Side-chain swaps in an antibody Fv against a plant peptidyl-prolyl cis-trans isomerase

The starting design was an antibody Fv of 227 residues that sat on a green plant peptidyl-prolyl cis-trans isomerase. Its heavy chain supplied most of the interface through CDR-H2 and CDR-H3, with support from CDR-L1 and CDR-L3. None of these binders was made or tested, so all structures and outcomes are predictions.

Target sequence: MLWSLLGNFLALCASGYYDGTIFHRNIKGFMIQGGDPTGTGKGGTSIWGKKFNDEIRESLKHNARGVLSMANSGPNTNGSQFFITYGKQPHLNGLYTVFGRVIHGFEVLDLMEKTQTGTGDRPLAEIRINRVTIHANPLAG

Starting design: VH: QVQLVQSGAEVKKPGASVKVSCKAFGYTDTDYTIHWVRQAPGQGLEWVGWIYFGEDQTRYAQKFQGRVTMTRDTSISTAYMELSRLRSDDTAVYYCARLDLKKGMNLDSWGQGTMVTVSS VL: DIQMTQSPSSVSASVGDRVTIACQASQYIDEFLNWYQQRPGKAPQLLIYAASKLHSGVPSRFSGSGSGTDFTLTINSLQPEDFATYYCQQSDSYPLTFGGGTKLEIK

Modelled complex:
């Protein structure tokens, strides 16, 4: 159910779940990953408090810079972690669920990509989501 | 240093099945796919499919759909490819190769190959 | 499926020569093209990825160029160990597809 994954993401945004979270893993030319309130890469949960199923669609591909996709630890293990691609990543198609795209602010993505990293690809200068504003919810009744 | 070591050569009759193994050494994470690529004698390379080593997720080339099964056993770091209903044009060297999900769609490590000969 | 066309199918050259191998995709694949070297009796080995980036340990005499549909592998100052078959492979989408190969032989 594609709307479940998008609904989870929007609900976590609206609840403030992502407020103050960091992007804990940054790999130039590949992607930046965050959405873990623990900041360790091992945390995060869905709005339902449990892992949930993939909703992969053939038409939704990692085909450009700025694609939003859910991170996981195998099939059907989605929670709160997500990543934003730095470019086309075709080998991720079929493994991770695409749910969005950056439409503005690519200059911020450029700055994030240039941030130096240490062990585990962790940004040396912290990259943080301060808060999320929902301008329009396509699933709102 | 990641190394892929494959099982030995097989000789089969038409209609039989073959199961080739591919053991990974020197790699502890499971965030990669194992691809199978075959090469008939004197011919080029042909992609058979992949298995995601972290889970039992697979993708097969359409030509092999229904005849190939890929599995893995993470406890011994080994992937398998089984090809059924063999025919003489399945005679080839079968390679396993690794794709590291963090490094893009390239096959950066290859096994030594397993010759499968199908003859009547 | 994306078809990959390699040319020439074979080339004879001497040590020290410059050799150029062409690869063409049946549709636009951006820079998502890899090159492999296969020495006789051995498995293929990755040389070039993303059209132009050298894989770790590959000598600088190898270079790749191109984007879109037309790609080139160049070997400058050919060495004895470079006599092998070379394959391009598109990395844009599944199924993965390879060129037919270019056999490089000593003249």
């Amino acid at each position: 159910m594609l709307w479940s994954l998008l609904g989870n993401f929007l609900a976590l945004c609206a609840s403030g779940y992502y407020d103050g979270t960091i992007f804990h893993r940054n790999i130039k030319g590949f992607m930046i990953q965050g959405g873990d309130p623990t900041g360790t890469g091992k945390g995060g949960t869905s709005i339902w408090g449990k892992k949930f199923n993939d909703e992969i669609r053939e038409s939704l591909k990692h085909n450009a810079r700025g694609v939003l996709s859910m991170a996981n630890s195998g099939p059907n293990t989605n929670g709160s972690q997500f990543f934003i691609t730095y470019g086309k990543q075709p080998h991720l198609n079929g493994l991770y669920t695409v749910f969005g795209r950056v439409i503005h602010g690519f200059e911020v993505l450029d700055l994030m990509e240039k941030t130096q990293t240490g062990t585990g690809d962790r940004p040396l200068a912290e990259i943080r989501i301060n808060r999320v504003t929902i301008h329009a919810n396509p699933l709102a009744g | 240093q990641v190394q892929l070591v494959q099982s030995g050569a097989e000789v089969k009759k038409p209609g039989a099945s073959v199961k080739v193994s591919c053991k990974a050494f020197g790699y502890t994470d499971t965030d990669y796919t194992i691809h199978w690529v075959r090469q008939a004698p004197g011919q080029g390379l042909e992609w058979v499919g992949w298995i995601y080593f972290g889970e039992d997720q697979t993708r097969y080339a359409q030509k092999f759909q229904g005849r190939v099964t890929m599995t893995r056993d993470t406890s011994i770091s080994t992937a398998y490819m089984e090809l059924s209903r063999l025919r003489s044009d399945d005679t080839a060297v079968y390679y396993c190769a690794r794709l590291d999900l963090k490094k893009g769609m390239n096959l950066d490590s290859w096994g030594q190959g397993t010759m499968v000969t199908v003859s009547s | 499926d994306i078809q990959m066309t390699q040319s020439p199918s074979s080339v004879s050259a001497s040590v020290g020569d410059r050799v150029t191998i062409a690869c063409q995709a049946s549709q636009y694949i951006d820079e998502f093209l890899n090159w492999y070297q296969q020495r006789p009796g051995k498995a293929p080995q990755l040389l070039i990825y993303a059209a132009s980036k050298l894989h770790s340990g590959v000598p600088s005499r190898f270079s790749g160029s191109g984007s879109g549909t037309d790609f080139t592998l160049t070997i400058n100052s050919l060495q004895p160990e470079d006599f092998a078959t070379y394959y391009c492979q598109q990395s844009d989408s599944y199924p993965l597809t390879f060129g037919g190969g270019t056999k490089l032989e000593i003249k």

Numbering runs sequentially along each chain and follows no antibody scheme. Binder residues are marked heavy or light.

Heavy L99, L101 and M105 gathered around target H91, in a helical stretch, while heavy K102 reached target strand residues I27 and F30. Heavy W50, Y52 and L101 covered target loop residue L95, and heavy E55 and Q57 lay against target P75. Light F32 rested on target K88 and P90, and light D30 and D92 formed salt bridges with that lysine.

1. The first trial made the swap light Y94N in CDR-L3, where the tyrosine had only grazed target H91. On this prediction, the swap made binding weaker, and the starting design remained the parent sequence. The variant could not be placed reliably on the target, and so slight an original contact did not explain the loss.

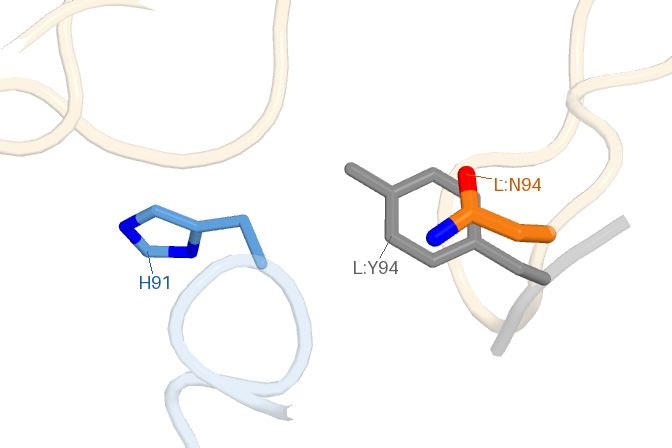
Light Y94N beside target H91, with the old side chain in gray, the new one in orange and the target in blue. The close-ups each come from a single predicted structure, whose polar contacts are dashed; the text follows the consensus of the predictions, so the two can differ.

2. The binder was altered by light D30I + light S91Y. The aspartate had formed a salt bridge with target K88, and the serine had brushed target P90. The modelled grip loosened, and neither swap was kept. No dependable pose emerged. Removing a charge partner of target K88 was a plausible cause, but the trial did not separate the two swaps.

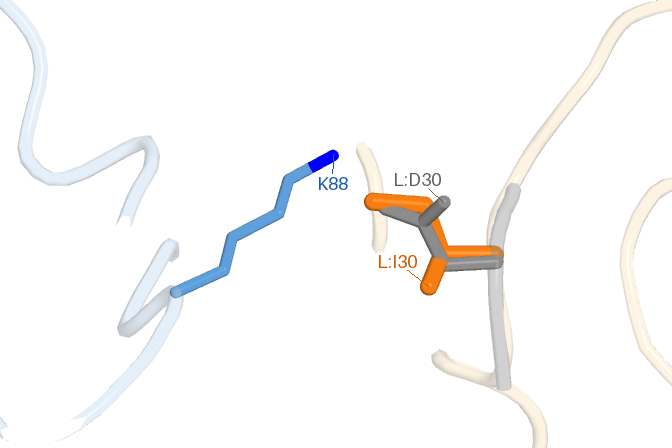
Light D30I near target K88, with the variant laid onto the earlier design's pose.

3. Heavy K102W replaced a CDR-H3 lysine that lay against target I27 and F30, close to the like charge of target R25. With tryptophan in place, the binder was predicted to bind more loosely, so the lysine stayed. The variant's placement was uncertain. A rigid indole may have fitted this spot poorly enough to outweigh any relief from charge repulsion.

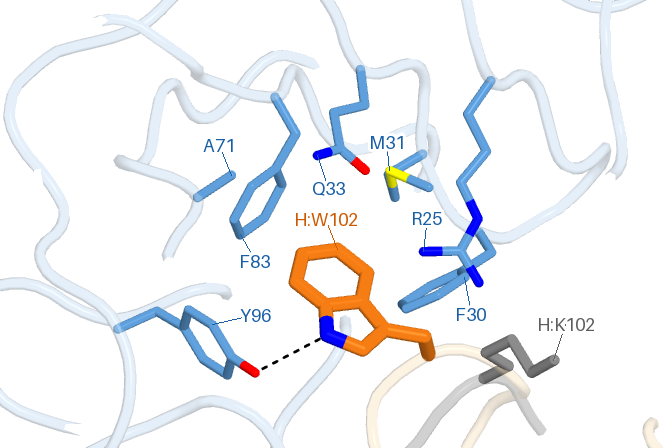
Heavy K102W among target residues including R25, F30 and Y96.

4. Heavy M105P changed the CDR-H3 methionine resting on target P90 and H91. In terms of predicted binding, it was a large improvement, and it entered the parent sequence. Proline touched the same target residues, so new partners did not account for the gain. Its ring restricts the backbone and may have held the loop in a shape suited to the helix.

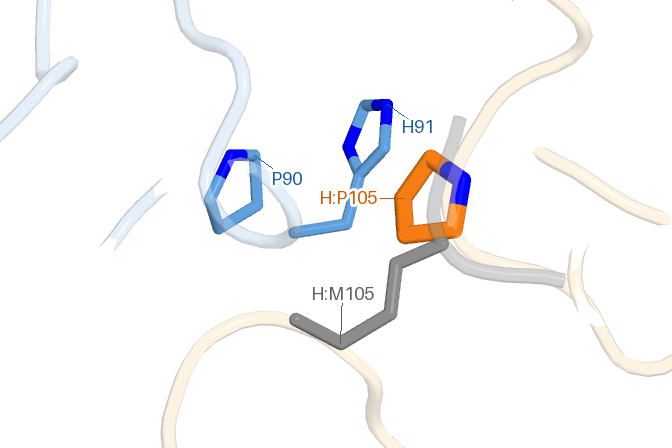
Heavy M105P with target P90 and H91.

5. Heavy P105F put an aromatic ring in place of that proline, which sat against target P90 and H91. Predicted affinity fell sharply, and the proline was retained. No trustworthy pose was obtained. Since methionine and phenylalanine are both hydrophobic, proline's advantage probably came from its compactness or its backbone constraint.

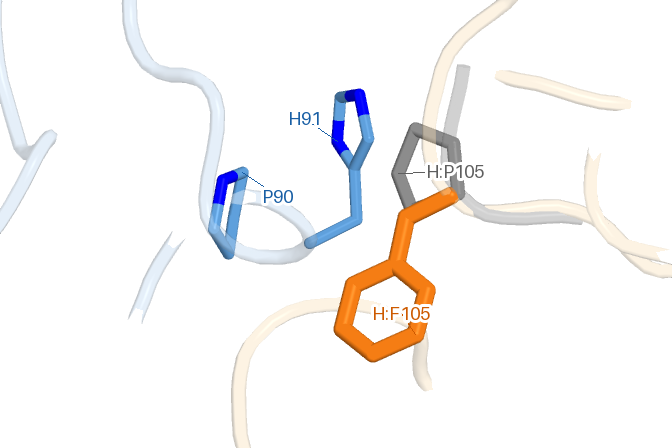
Heavy P105F with target P90 and H91.

6. Heavy G104H added a side chain to the neighboring glycine, which had skimmed target H91. Carrying it, the binder was expected to bind about as well as the parent sequence, which kept its glycine. The histidine found no lasting partner on the target. Heavy K103 gained a backbone hydrogen bond to target H91 while heavy P105 lost contact with target P90, and these changes may have cancelled.

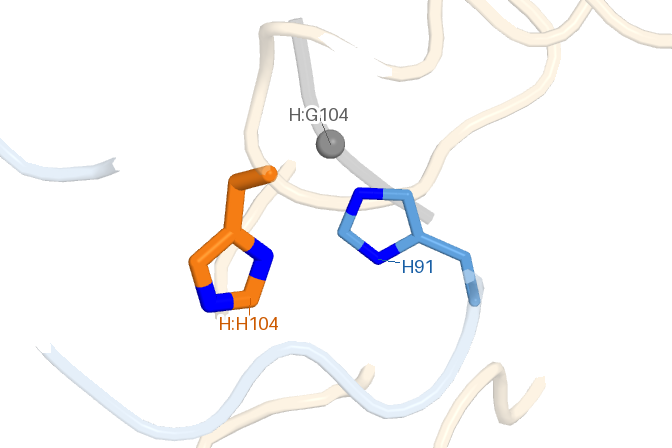
Heavy G104H near target H91.

7. Heavy D31E lengthened a CDR-H1 acid that formed a salt bridge with target R25 in the parent sequence. On this prediction, binding became stronger, and the swap was carried forward. Glutamate preserved the bridge, and heavy E55 picked up a contact with target S73. The extra methylene may have let the charges meet with less strain.

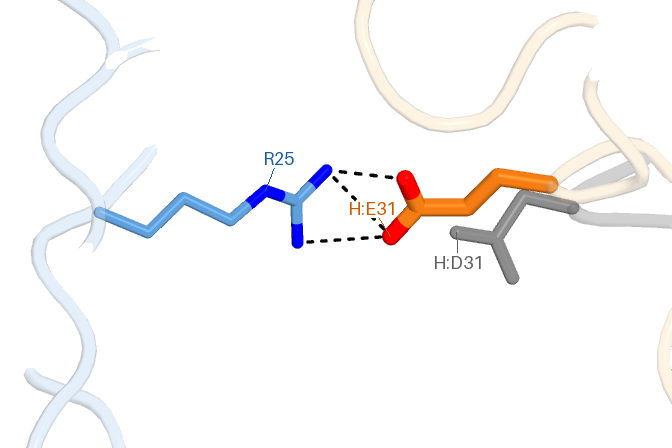
Heavy D31E with target R25.

8. The binder was next altered by heavy L101E in CDR-H3. The leucine had nestled against target H91, L92 and L95, with a backbone hydrogen bond to that histidine. The computed grip slackened, and the leucine stayed. Glutamate kept the backbone bond and the contact with target L92, and it touched and hydrogen-bonded to target Y96, but packing against target H91 and L95 disappeared. Heavy E55 also left target S73, and heavy Q57 left target L95. The new bond probably could not repay the lost packing and the cost of partly burying a charge.

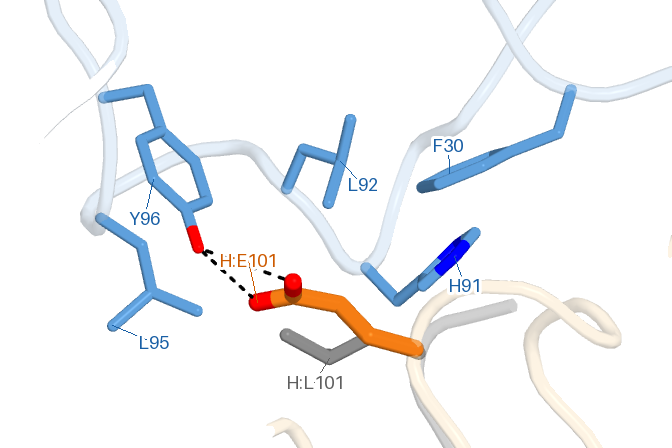
Heavy L101E among target F30, H91, L92, L95 and Y96.

9. Heavy E55S + light F32V shortened two side chains. The glutamate had lain along target S73, G74 and P75, and the phenylalanine against target K88 and P90. Once both swaps were made, the binder was predicted to bind more tightly, and both joined the parent sequence. Serine only grazed target G74 and P75, valine kept the phenylalanine's partners, and light D30 added packing against target K88. Valine may have made room around that lysine, or serine may have avoided desolvating an unpaired acid, but neither swap was tried alone.

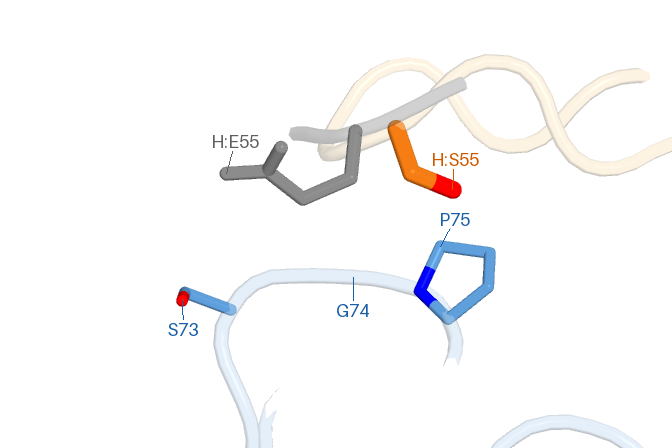
Heavy E55S beside target S73, G74 and P75.

10. Heavy G104Q returned to the glycine at the fringe of target H91. In terms of modelled binding, it was neither a gain nor a loss, and it was not kept. Glutamine made glancing contacts with target G29, K88 and Q89. Heavy K103 gained a backbone hydrogen bond to target H91, and heavy K102 no longer sat near target R25, but heavy Q57 lost its hydrogen bond to target G94. As with histidine, the changes seemed to offset one another.

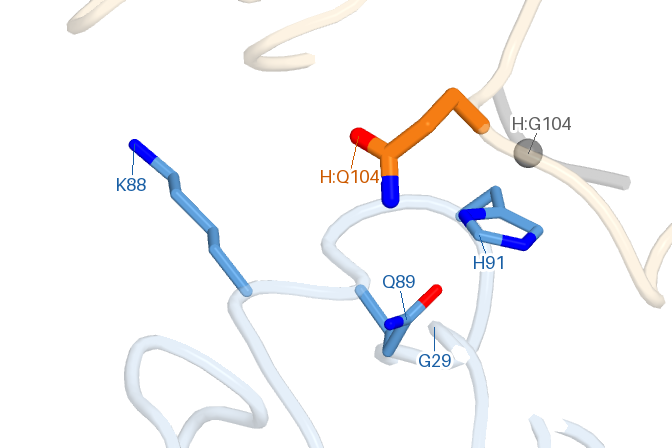
Heavy G104Q with target G29, K88, Q89 and H91.

11. Light S91Y, this time alone, replaced the CDR-L3 serine that brushed target P90. Predicted affinity stayed about the same, and the serine remained. Tyrosine settled against target P90 and the pose shifted, bringing heavy E31, Y52 and L101 against target S73, P75 and Y96, respectively. In exchange, heavy E31 lost its salt bridge, heavy W50 left target L95, and heavy Q57 left target P75. This apparently even trade cast suspicion on light D30I in trial 2, although the parent sequence had changed since then.

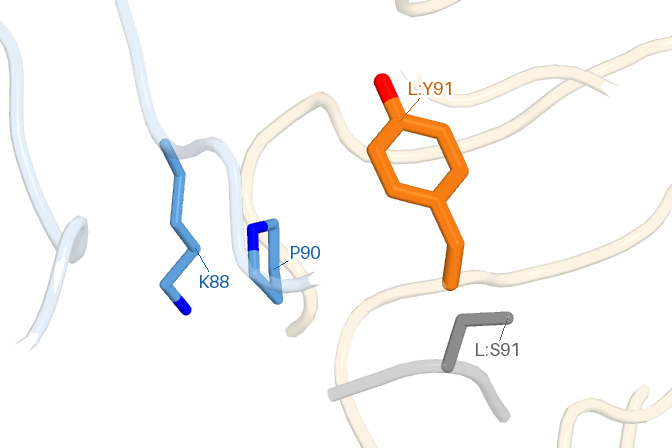
Light S91Y with target K88 and P90.

12. Light Y94N was repeated on the current parent sequence, where the tyrosine made faint contact with target P90, H91 and N93. Carrying it, the binder was predicted to be about as strong as before, and the swap was not taken up. Asparagine held no consistent contact with the target. The contrast with trial 1 suggested that the intervening swaps had made the interface less dependent on this peripheral residue.

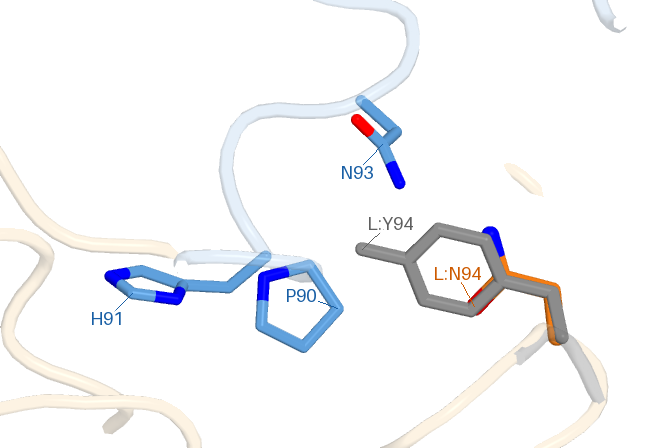
Light Y94N near target P90, H91 and N93.

13. Heavy Y52F + heavy Q57K changed two CDR-H2 residues that leaned on target L95. The glutamine had also touched target P75 and hydrogen-bonded to the backbone of target G94. On this prediction, the pair weakened binding, and the parent sequence stood. Both new residues kept the packing, but the hydrogen bond vanished, as did the packing of light D30 against target K88. The missing bond was a likely contributor, though an effect of removing the tyrosine hydroxyl could not be excluded.

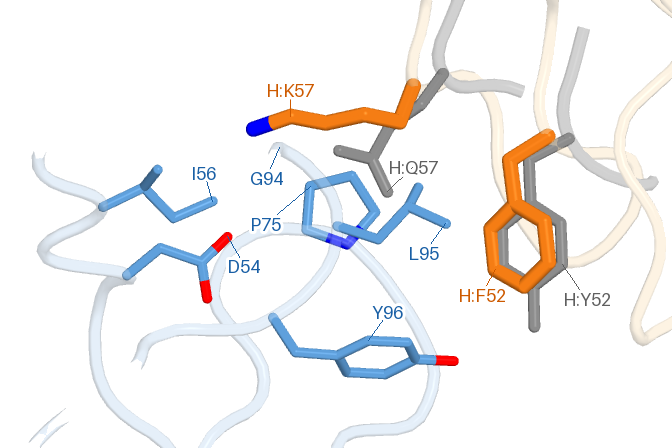
Heavy Y52F + heavy Q57K among target residues including P75, G94 and L95.

14. The binder was altered by heavy W50I, at a CDR-H2 tryptophan that covered part of target L95. Its predicted grip loosened, and the tryptophan was kept. Isoleucine made no stable contact with the target, and heavy Q57 also lost its hold on target L95. The smaller side chain probably could not span the gap that the indole had filled.

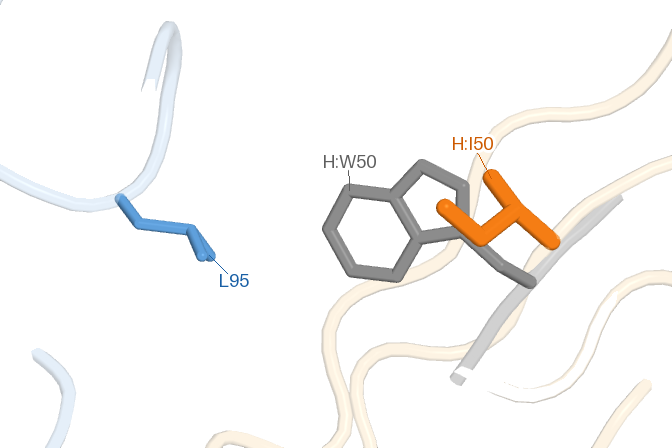
Heavy W50I with target L95.

The best design of the series was the trial 9 variant, carrying heavy D31E + heavy E55S + heavy M105P + light F32V. It was predicted to bind far better than the starting design, and its interface was modelled with confidence.

Final design: VH: QVQLVQSGAEVKKPGASVKVSCKAFGYTDTEYTIHWVRQAPGQGLEWVGWIYFGSDQTRYAQKFQGRVTMTRDTSISTAYMELSRLRSDDTAVYYCARLDLKKGPNLDSWGQGTMVTVSS VL: DIQMTQSPSSVSASVGDRVTIACQASQYIDEVLNWYQQRPGKAPQLLIYAASKLHSGVPSRFSGSGSGTDFTLTINSLQPEDFATYYCQQSDSYPLTFGGGTKLEIK

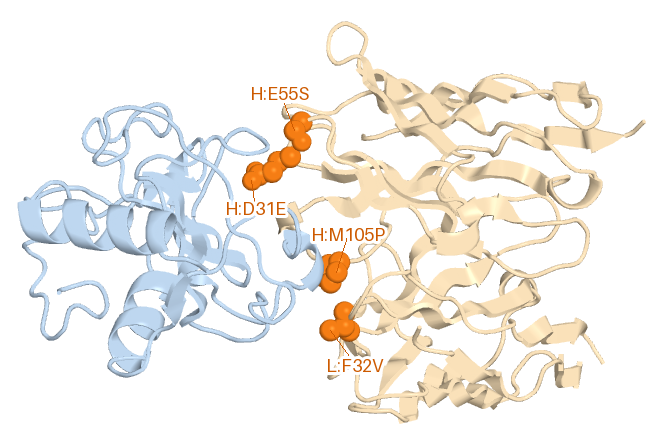
The whole final complex, with the target in pale blue, the binder in pale orange and the side chains that differ from the start as orange spheres.

Against this target, the predictions favor hydrophobic cover over its P90, H91 and L95. That means a compact proline at heavy 105, the largest single gain, along with leucine at heavy 101 and tryptophan at heavy 50, supported by heavy L99 and Y52. Around that core they favor matched polar partners: glutamate at heavy 31 for target R25, acids at light 30 and 92 for target K88, and glutamine at heavy 57 for the backbone of target G94. The evidence at light 30 and heavy 57 comes from paired swaps, and light 92 was never varied. Smaller residues at heavy 55 and light 32 are favored as a pair. The predictions argue against aromatic bulk at heavy 102 or 105, an acid at heavy 101 and a shorter side chain at heavy 50, and they show no benefit from enlarging heavy 104 or light 91.